Our target is a KTSC domain-containing protein from Gracilibacillus, and our binder is an antibody Fv, with a heavy chain, HC, and a light chain, LC. Every structure and binding effect we will see is predicted by computation, not measured at the bench.

Here is the target sequence: MMKTTTFNRQLWELNSFDSISYDKEKKLLCIYFFNGITLEFHSISEEIIFQFILETNKEGFIEERLKTTFPFHEVTCPSSVHLNM

And here is the starting design: VH: DVQLQESGPSLVKPSQTLSLTCSVTGDSVTSGVWSWIRKFPGNRLEYMGFVGYGDKTKYNPSLKSRISITRDTSKNQYYLDLNSVTTEDTATYYCANLTTGYWGQGTLVTVSA VL: DIVLTQSPATLSVTPGNSVSLSCRASQSVEEFVHWYQQKSHESPRLLIKYAETLESGIPSRFSGSGSGTDFTLSINSVETEDFGMYFCQQVRNPHSTFGGGTKLEIK

Here is the predicted structure of the unmutated complex.
Amino acid sequence: MMKTTTFNRQLWELNSFDSISYDKEKKLLCIYFFNGITLEFHSISEEIIFQFILETNKEGFIEERLKTTFPFHEVTCPSSVHLNM
Amino acid sequence: DVQLQESGPSLVKPSQTLSLTCSVTGDSVTSGVWSWIRKFPGNRLEYMGFVGYGDKTKYNPSLKSRISITRDTSKNQYYLDLNSVTTEDTATYYCANLTTGYWGQGTLVTVSA
Amino acid sequence: DIVLTQSPATLSVTPGNSVSLSCRASQSVEEFVHWYQQKSHESPRLLIKYAETLESGIPSRFSGSGSGTDFTLSINSVETEDFGMYFCQQVRNPHSTFGGGTKLEIK
Repeated sequence: MMKTTTFNRQLWELNSFDSISYDKEKKLLCIYFFNGITLEFHSISEEIIFQFILETNKEGFIEERLKTTFPFHEVTCPSSVHLNM
Repeated sequence: DVQLQESGPSLVKPSQTLSLTCSVTGDSVTSGVWSWIRKFPGNRLEYMGFVGYGDKTKYNPSLKSRISITRDTSKNQYYLDLNSVTTEDTATYYCANLTTGYWGQGTLVTVSA
Repeated sequence: DIVLTQSPATLSVTPGNSVSLSCRASQSVEEFVHWYQQKSHESPRLLIKYAETLESGIPSRFSGSGSGTDFTLSINSVETEDFGMYFCQQVRNPHSTFGGGTKLEIK
């Protein structure tokens, strides 16, 4: 089951995203960036999620820990298609 | 095994700066969330702040003008500086990694003239 | 600040009996609550992380539950080594806060 968490942008000083979804059974982490890109990370254990939730530099953690350690895919968000609505 | 150990003065005079060191073994201070917490007489715990990835810090708003948390990766240590102390800063000070749940043993600092 | 209110302040129990300790948050913290035990002259010991996940090495008689604003630490069949202080902590916000504690003592 996918759970979604939205972080307070101001408190966490976030510039590029504020929402994630995690599926414990699939070990799937989705990070929803404001530019419409979604990153899907695979093989993400609960322990990594616990670390991410506490991490103060979440954007740095994504770039230097998640992208370098775990397989991931960039997903084109349908919202770029929806801009014509 | 990960171990954290606080060191520094046990007695500090009012208006001075309280400086503590946390020495870490078994893990690197370059990653993770490295915190300072204090316990007042009467068993009240106060989260003081932390230093995290890329040297980003967050501080308790009540301490924001007086607190600095830094680290030295070459020594595998991180530090607390608390300026302009008063007797109300008398507490047991702990360093802790909240990601792993490891805490130091604590060091009592008394602020007294 | 998110205020955590722990109740009762003191809980007296005969070893072998079961107890529940309460932690209530002033606003929703989702599941982002940790529980600690602290015995006299010792450092806090992490028991439960993220409301219900038992930390490695902690006896299975400890369990956690709750979400949102109401959280419970349960101890089934209290043992003599369990007496001491218990604290909850919210980690929903970067400025974390602790509850005032519950003292578990022998009846």

Numbering runs sequentially along each chain, not by an antibody scheme. Antibody residues are marked HC or LC, and unmarked residues belong to the target.

The design sits across a target helix and its neighboring loops. On the helix, HC Val33 and LC Val91 meet Leu54, while LC Tyr50 lies against Phe50 and Ile53. In CDR-H2, HC Phe50 rests on Thr56, HC Tyr53 reaches Glu64, and HC Lys56 and HC Lys58 form salt bridges with Glu13. In CDR-L3, LC Pro94 touches Leu11 and Trp12.

Each trial mutates the best design so far, the incumbent, and is judged against it.

## Trial 1: HC position 33

We begin with HC valine 33 to leucine, which is expected to give a weaker binder. The valine sits against Leu54, whereas the leucine variant cannot be placed reliably on the target. Both side chains are hydrophobic, so the extra length may be the trouble. Valine stays.

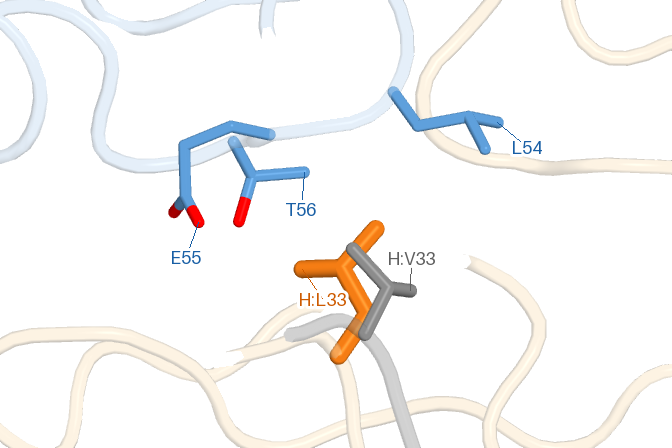
HC valine 33 to leucine near Leu54, Glu55 and Thr56, with the old side chain gray, the new one orange and target residues blue. Throughout, dashed lines are the polar contacts of just the one model drawn; a bond that most other predictions lack is treated as absent in the text.

## Trial 2: HC position 98

With HC leucine 98 to arginine, predicted binding is about the same. The leucine only grazes Leu54, while arginine hydrogen-bonds to its backbone. But HC Val33 loses its contact with Leu54, HC Tyr53 its backbone bond to Glu55, and HC Lys56 its packing against Thr56. Gain and losses plausibly cancel, and the incumbent stands.

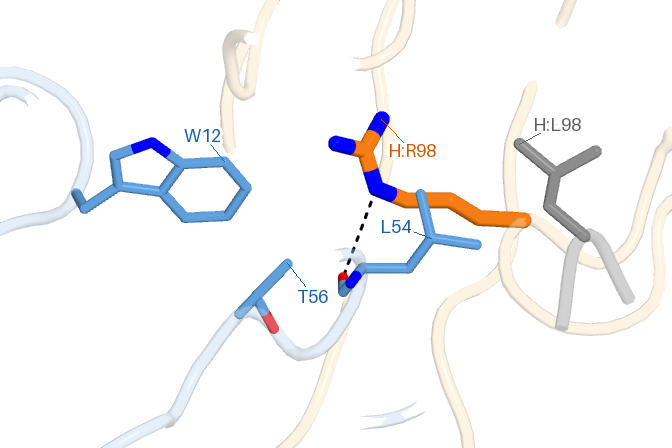
HC leucine 98 to arginine, with Trp12, Leu54 and Thr56.

## Trial 3: LC position 50

LC tyrosine 50 to valine is expected to make a binder neither stronger nor weaker. Tyrosine hydrogen-bonds to the backbone of the target's Phe50 and lies against that residue and Ile53. Valine retains only the nonpolar contact with Phe50, which suggests the rest adds little. We keep tyrosine.

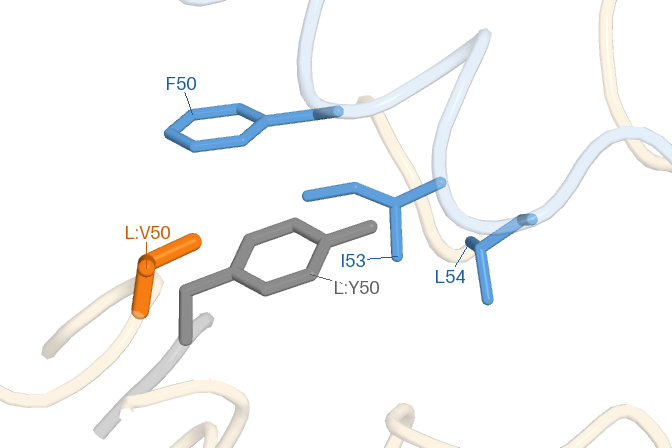
LC tyrosine 50 to valine, beside the target's Phe50, Ile53 and Leu54.

## Trial 4: HC position 53

Next is HC tyrosine 53 to leucine, and we expect a much stronger binder. Tyrosine lies against Glu55, Gly60 and Glu64, and hydrogen-bonds to Glu64. Leucine gives up that bond and the packing on Glu55, but reaches Phe61. It keeps the backbone bond to Glu55 and adds one to Asn57, while HC Lys56 now bonds to Thr56 through its own backbone.

A smaller hydrophobic side chain may let the loop settle closer, where its main chain can pair with the target. This becomes the incumbent.

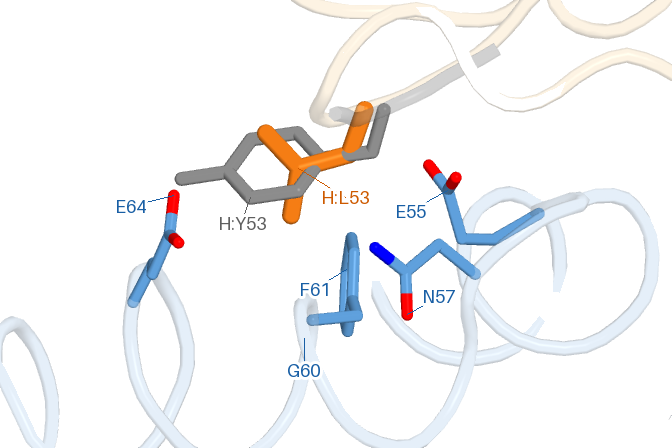
HC tyrosine 53 to leucine, among Glu55, Asn57, Gly60, Phe61 and Glu64.

## Trial 5: HC position 50 and LC position 91

Together, HC phenylalanine 50 to tyrosine and LC valine 91 to proline are expected to yield a far weaker binder. In the incumbent, the phenylalanine touches Trp12 and Thr56, and the valine touches Leu54. The variant has no dependable binding mode. A buried hydroxyl could be costly, or proline could distort CDR-L3; we cannot separate the two, and keep neither.

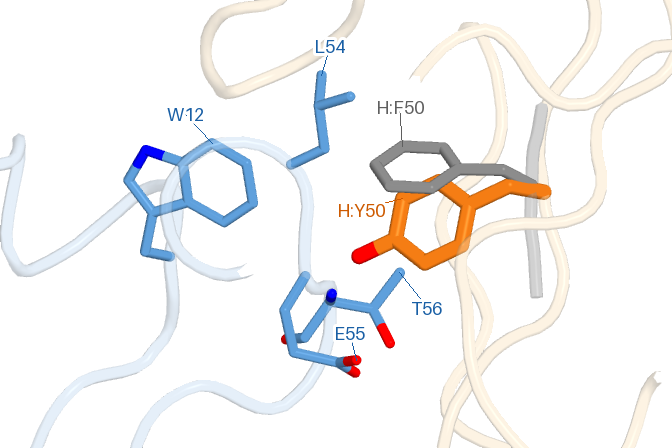
HC phenylalanine 50 to tyrosine, with the variant overlaid on the earlier pose near Trp12, Leu54, Glu55 and Thr56.

## Trial 6: HC positions 50 and 52

We expect a weaker binder from HC phenylalanine 50 to tryptophan with HC glycine 52 to serine. The larger ring keeps Thr56 but trades Trp12 for Leu54. Serine hydrogen-bonds to Glu55 and Thr56, replacing glycine's backbone bond to Thr56.

Nearby, HC Leu53 loses its backbone bond to Glu55 and its contact with Glu64, and HC Lys56 no longer bonds to Thr56 through its own backbone. Added bulk at either position may disturb the loop's fit. Both mutations are dropped.

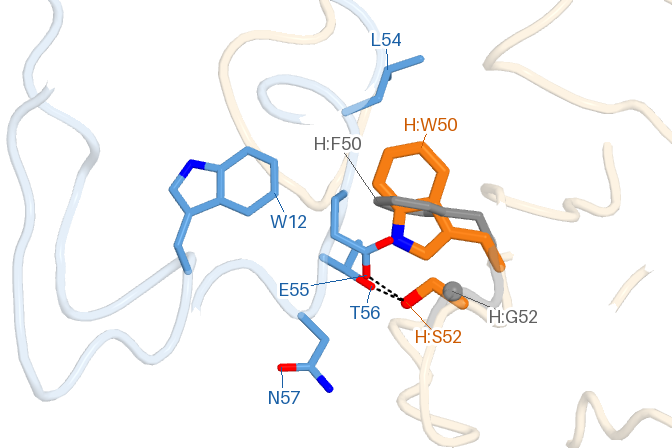
HC phenylalanine 50 to tryptophan and HC glycine 52 to serine, with Trp12, Leu54, Glu55, Thr56 and Asn57.

## Trial 7: HC positions 52 and 56

Now take HC glycine 52 to tyrosine and HC lysine 56 to asparagine: a much weaker binder is expected. Both original residues make backbone bonds to Thr56, and the lysine also touches Asn57 and pairs with Glu13. No convincing complex emerges for the variant. Tyrosine may not fit where glycine sits, and asparagine cannot form the salt bridge. Either could matter, and the incumbent stays.

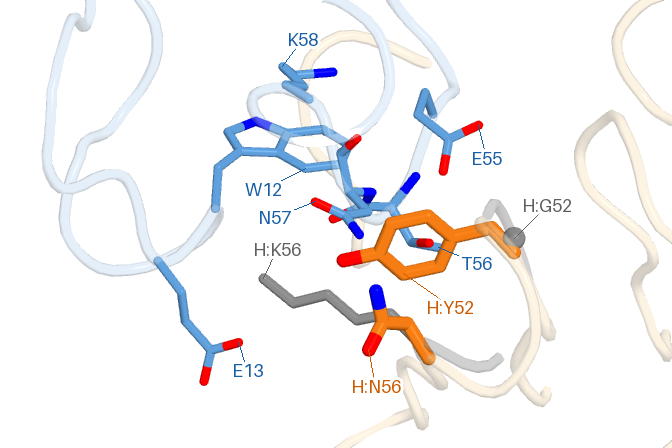
HC glycine 52 to tyrosine and HC lysine 56 to asparagine, overlaid on the earlier pose near Trp12, Glu13, Glu55, Thr56, Asn57 and Lys58.

## Trial 8: HC position 53 and LC position 94

HC leucine 53 to valine, paired with LC proline 94 to aspartate, is also expected to be a far weaker binder. The leucine covers Gly60, Phe61 and Glu64, and the proline rests on Leu11 and Trp12. With both replaced, the placement is uncertain. Valine may fall short, or aspartate may put an unwelcome charge against hydrophobic residues. Neither goes forward.

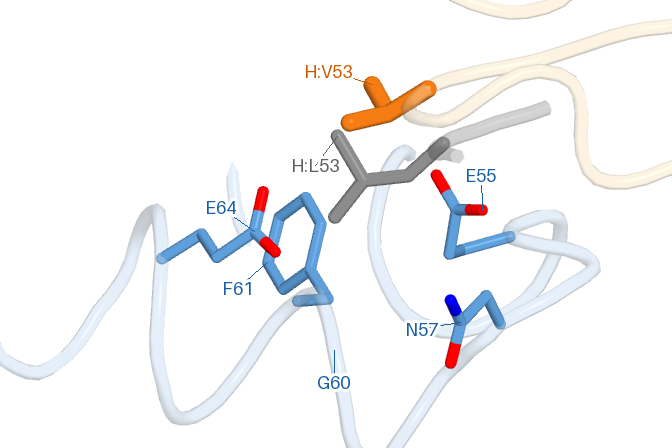
HC leucine 53 to valine, overlaid on the earlier pose near Glu55, Asn57, Gly60, Phe61 and Glu64.

## Trial 9: HC position 58

Changing HC lysine 58 to leucine is expected to produce a stronger binder. The lysine makes a salt bridge with Glu13, hydrogen-bonds to the Leu11 backbone and touches Thr56. Leucine gives up the polar interactions and nestles against Trp12, Glu13 and Thr56. Meanwhile, HC Lys56 gains hydrogen bonds to the backbones of Trp12 and Glu13.

Why might losing a salt bridge help? Charges must shed water to pair, and with HC Lys56 already serving Glu13, a nonpolar neighbor for Trp12 may be worth more. This is our new incumbent.

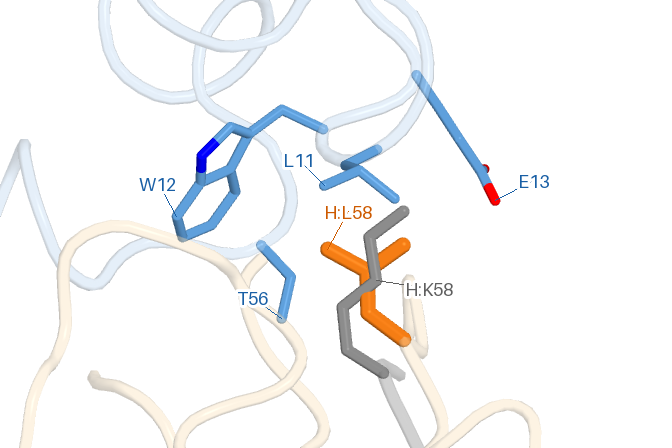
HC lysine 58 to leucine, beside Leu11, Trp12, Glu13 and Thr56.

## Trial 10: HC position 98

HC leucine 98 to methionine leaves expected binding essentially unchanged. Each only brushes Leu54. Taken with the arginine result, this suggests a tolerant position, and leucine remains.

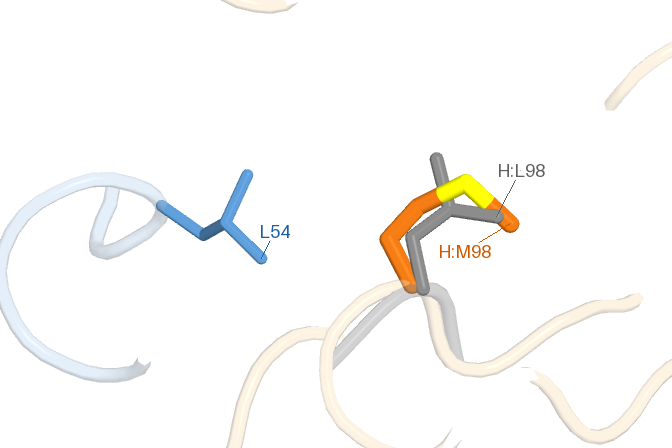
HC leucine 98 to methionine, next to Leu54.

## Trial 11: HC position 58 and LC position 91

A much weaker binder is expected from HC leucine 58 to lysine plus LC valine 91 to alanine. The leucine touches Trp12, Glu13 and Thr56, and the valine touches Leu54; the variant finds no reliable position. Earlier designs sit on the target with HC Lys58, so suspicion falls on alanine, perhaps too small to cover Leu54. We discard both.

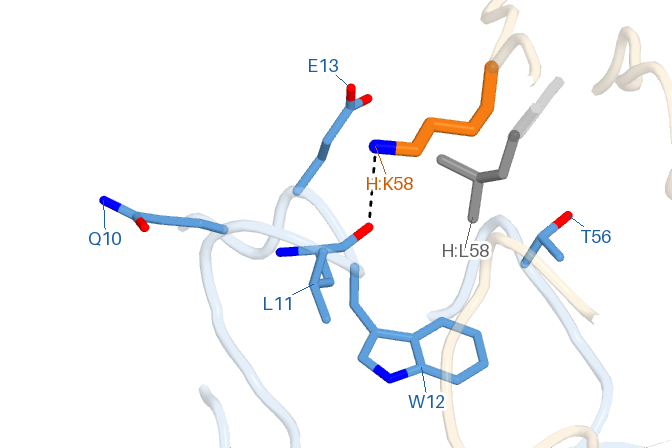
HC leucine 58 to lysine, with Gln10, Leu11, Trp12, Glu13 and Thr56.

## Trial 12: LC position 91

On its own, LC valine 91 to serine is expected to be a weaker binder. Valine presses against Leu54, but serine only skims Trp12, Ile53 and Leu54. LC Tyr50 also shifts from the target's Phe50 and Ile53 to Glu46, while LC His34 and LC Leu46 pick up Phe50. Valine's hydrophobic shape seems to help seat the light chain, and we retain it.

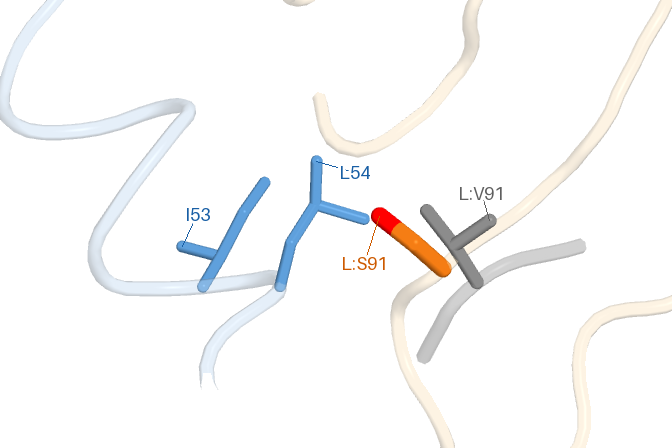
LC valine 91 to serine, facing Ile53 and Leu54.

## Trial 13: HC position 57 and LC position 92

With HC threonine 57 to alanine and LC arginine 92 to lysine, we expect a stronger binder. HC position 57 has no lasting target contact before or after. The lysine, like the arginine, hydrogen-bonds to the Thr6 backbone and uses its own backbone to bond to Trp12. The contacts do not explain the gain, and neither mutation can claim it alone. Both enter the incumbent.

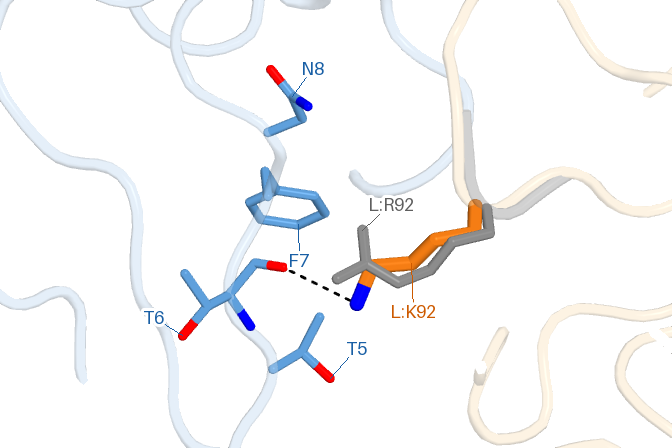
LC arginine 92 to lysine, near Thr5, Thr6, Phe7 and Asn8.

## Trial 14: HC position 99 and LC position 92

HC threonine 99 to valine with LC lysine 92 to glycine is expected to make a weaker binder. Valine rests against Gln51 and Leu54, which threonine only grazes. But glycine loses the bonds to Thr6 and Trp12, and HC Val33 loses its contact with Leu54. Those losses may outweigh the new packing, though the mutations are not tested apart. The incumbent holds.

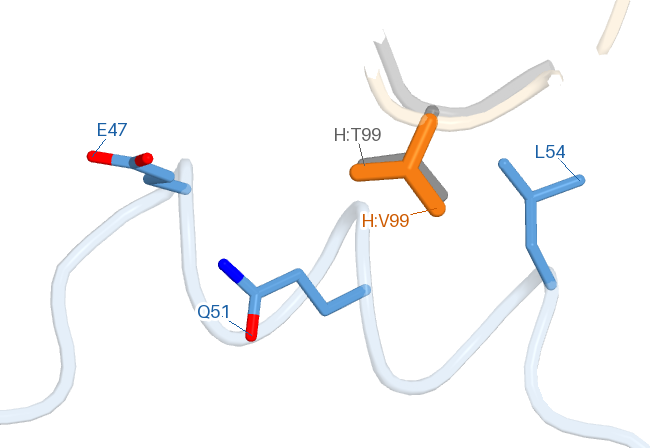
HC threonine 99 to valine, with Glu47, Gln51 and Leu54.

## Trial 15: LC position 53

For LC threonine 53 to serine, predicted binding hardly moves. Both merely brush the target's Phe50, so the missing methyl group probably matters little. Threonine stays.

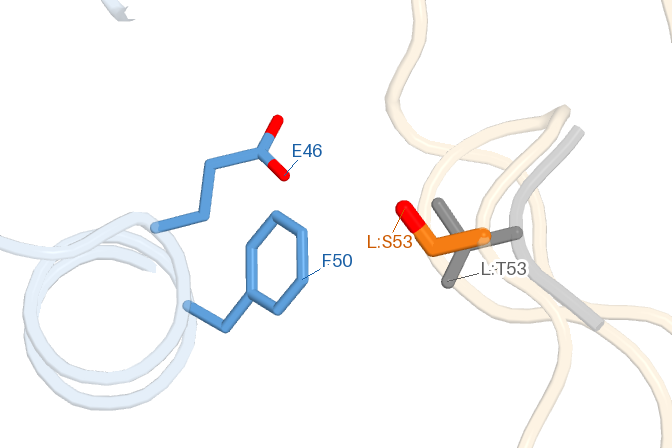
LC threonine 53 to serine, near the target's Glu46 and Phe50.

## The final design

The best design comes from trial 13 and carries HC Leu53, HC Ala57, HC Leu58 and LC Lys92. Its interface is modelled with confidence, and it is expected to be a much stronger binder than the start.

Here is its sequence: VH: DVQLQESGPSLVKPSQTLSLTCSVTGDSVTSGVWSWIRKFPGNRLEYMGFVGLGDKALYNPSLKSRISITRDTSKNQYYLDLNSVTTEDTATYYCANLTTGYWGQGTLVTVSA VL: DIVLTQSPATLSVTPGNSVSLSCRASQSVEEFVHWYQQKSHESPRLLIKYAETLESGIPSRFSGSGSGTDFTLSINSVETEDFGMYFCQQVKNPHSTFGGGTKLEIK

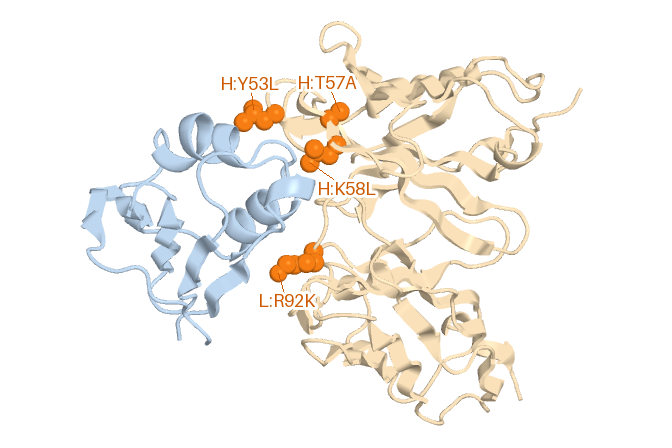
The final complex, with the target pale blue, the binder pale orange and side chains that differ from the start as orange spheres.

So what does this target want? The predictions favor a close-fitting CDR-H2 whose backbone pairs with Glu55, Thr56 and Asn57. That means leucine at HC 53 against Gly60 and Glu64, and leucine at HC 58 against Trp12. The best design also keeps HC Phe50, HC Gly52, HC Lys56 and LC Pro94, though these are only ever changed in paired mutations.

Around Leu54, the predictions favor compact hydrophobic valines at HC 33 and LC 91. Lysine at LC 92, alongside alanine at HC 57, preserves the bonds to Thr6 and Trp12. HC 98, LC 50 and LC 53 appear more forgiving.

They argue against lengthening HC 33, making LC 91 small or polar, and crowding HC 50 and 52 together. And they caution against choosing a residue just for a hydrogen bond or salt bridge: at HC 53 and 58, giving one up for a nonpolar fit improves predicted binding.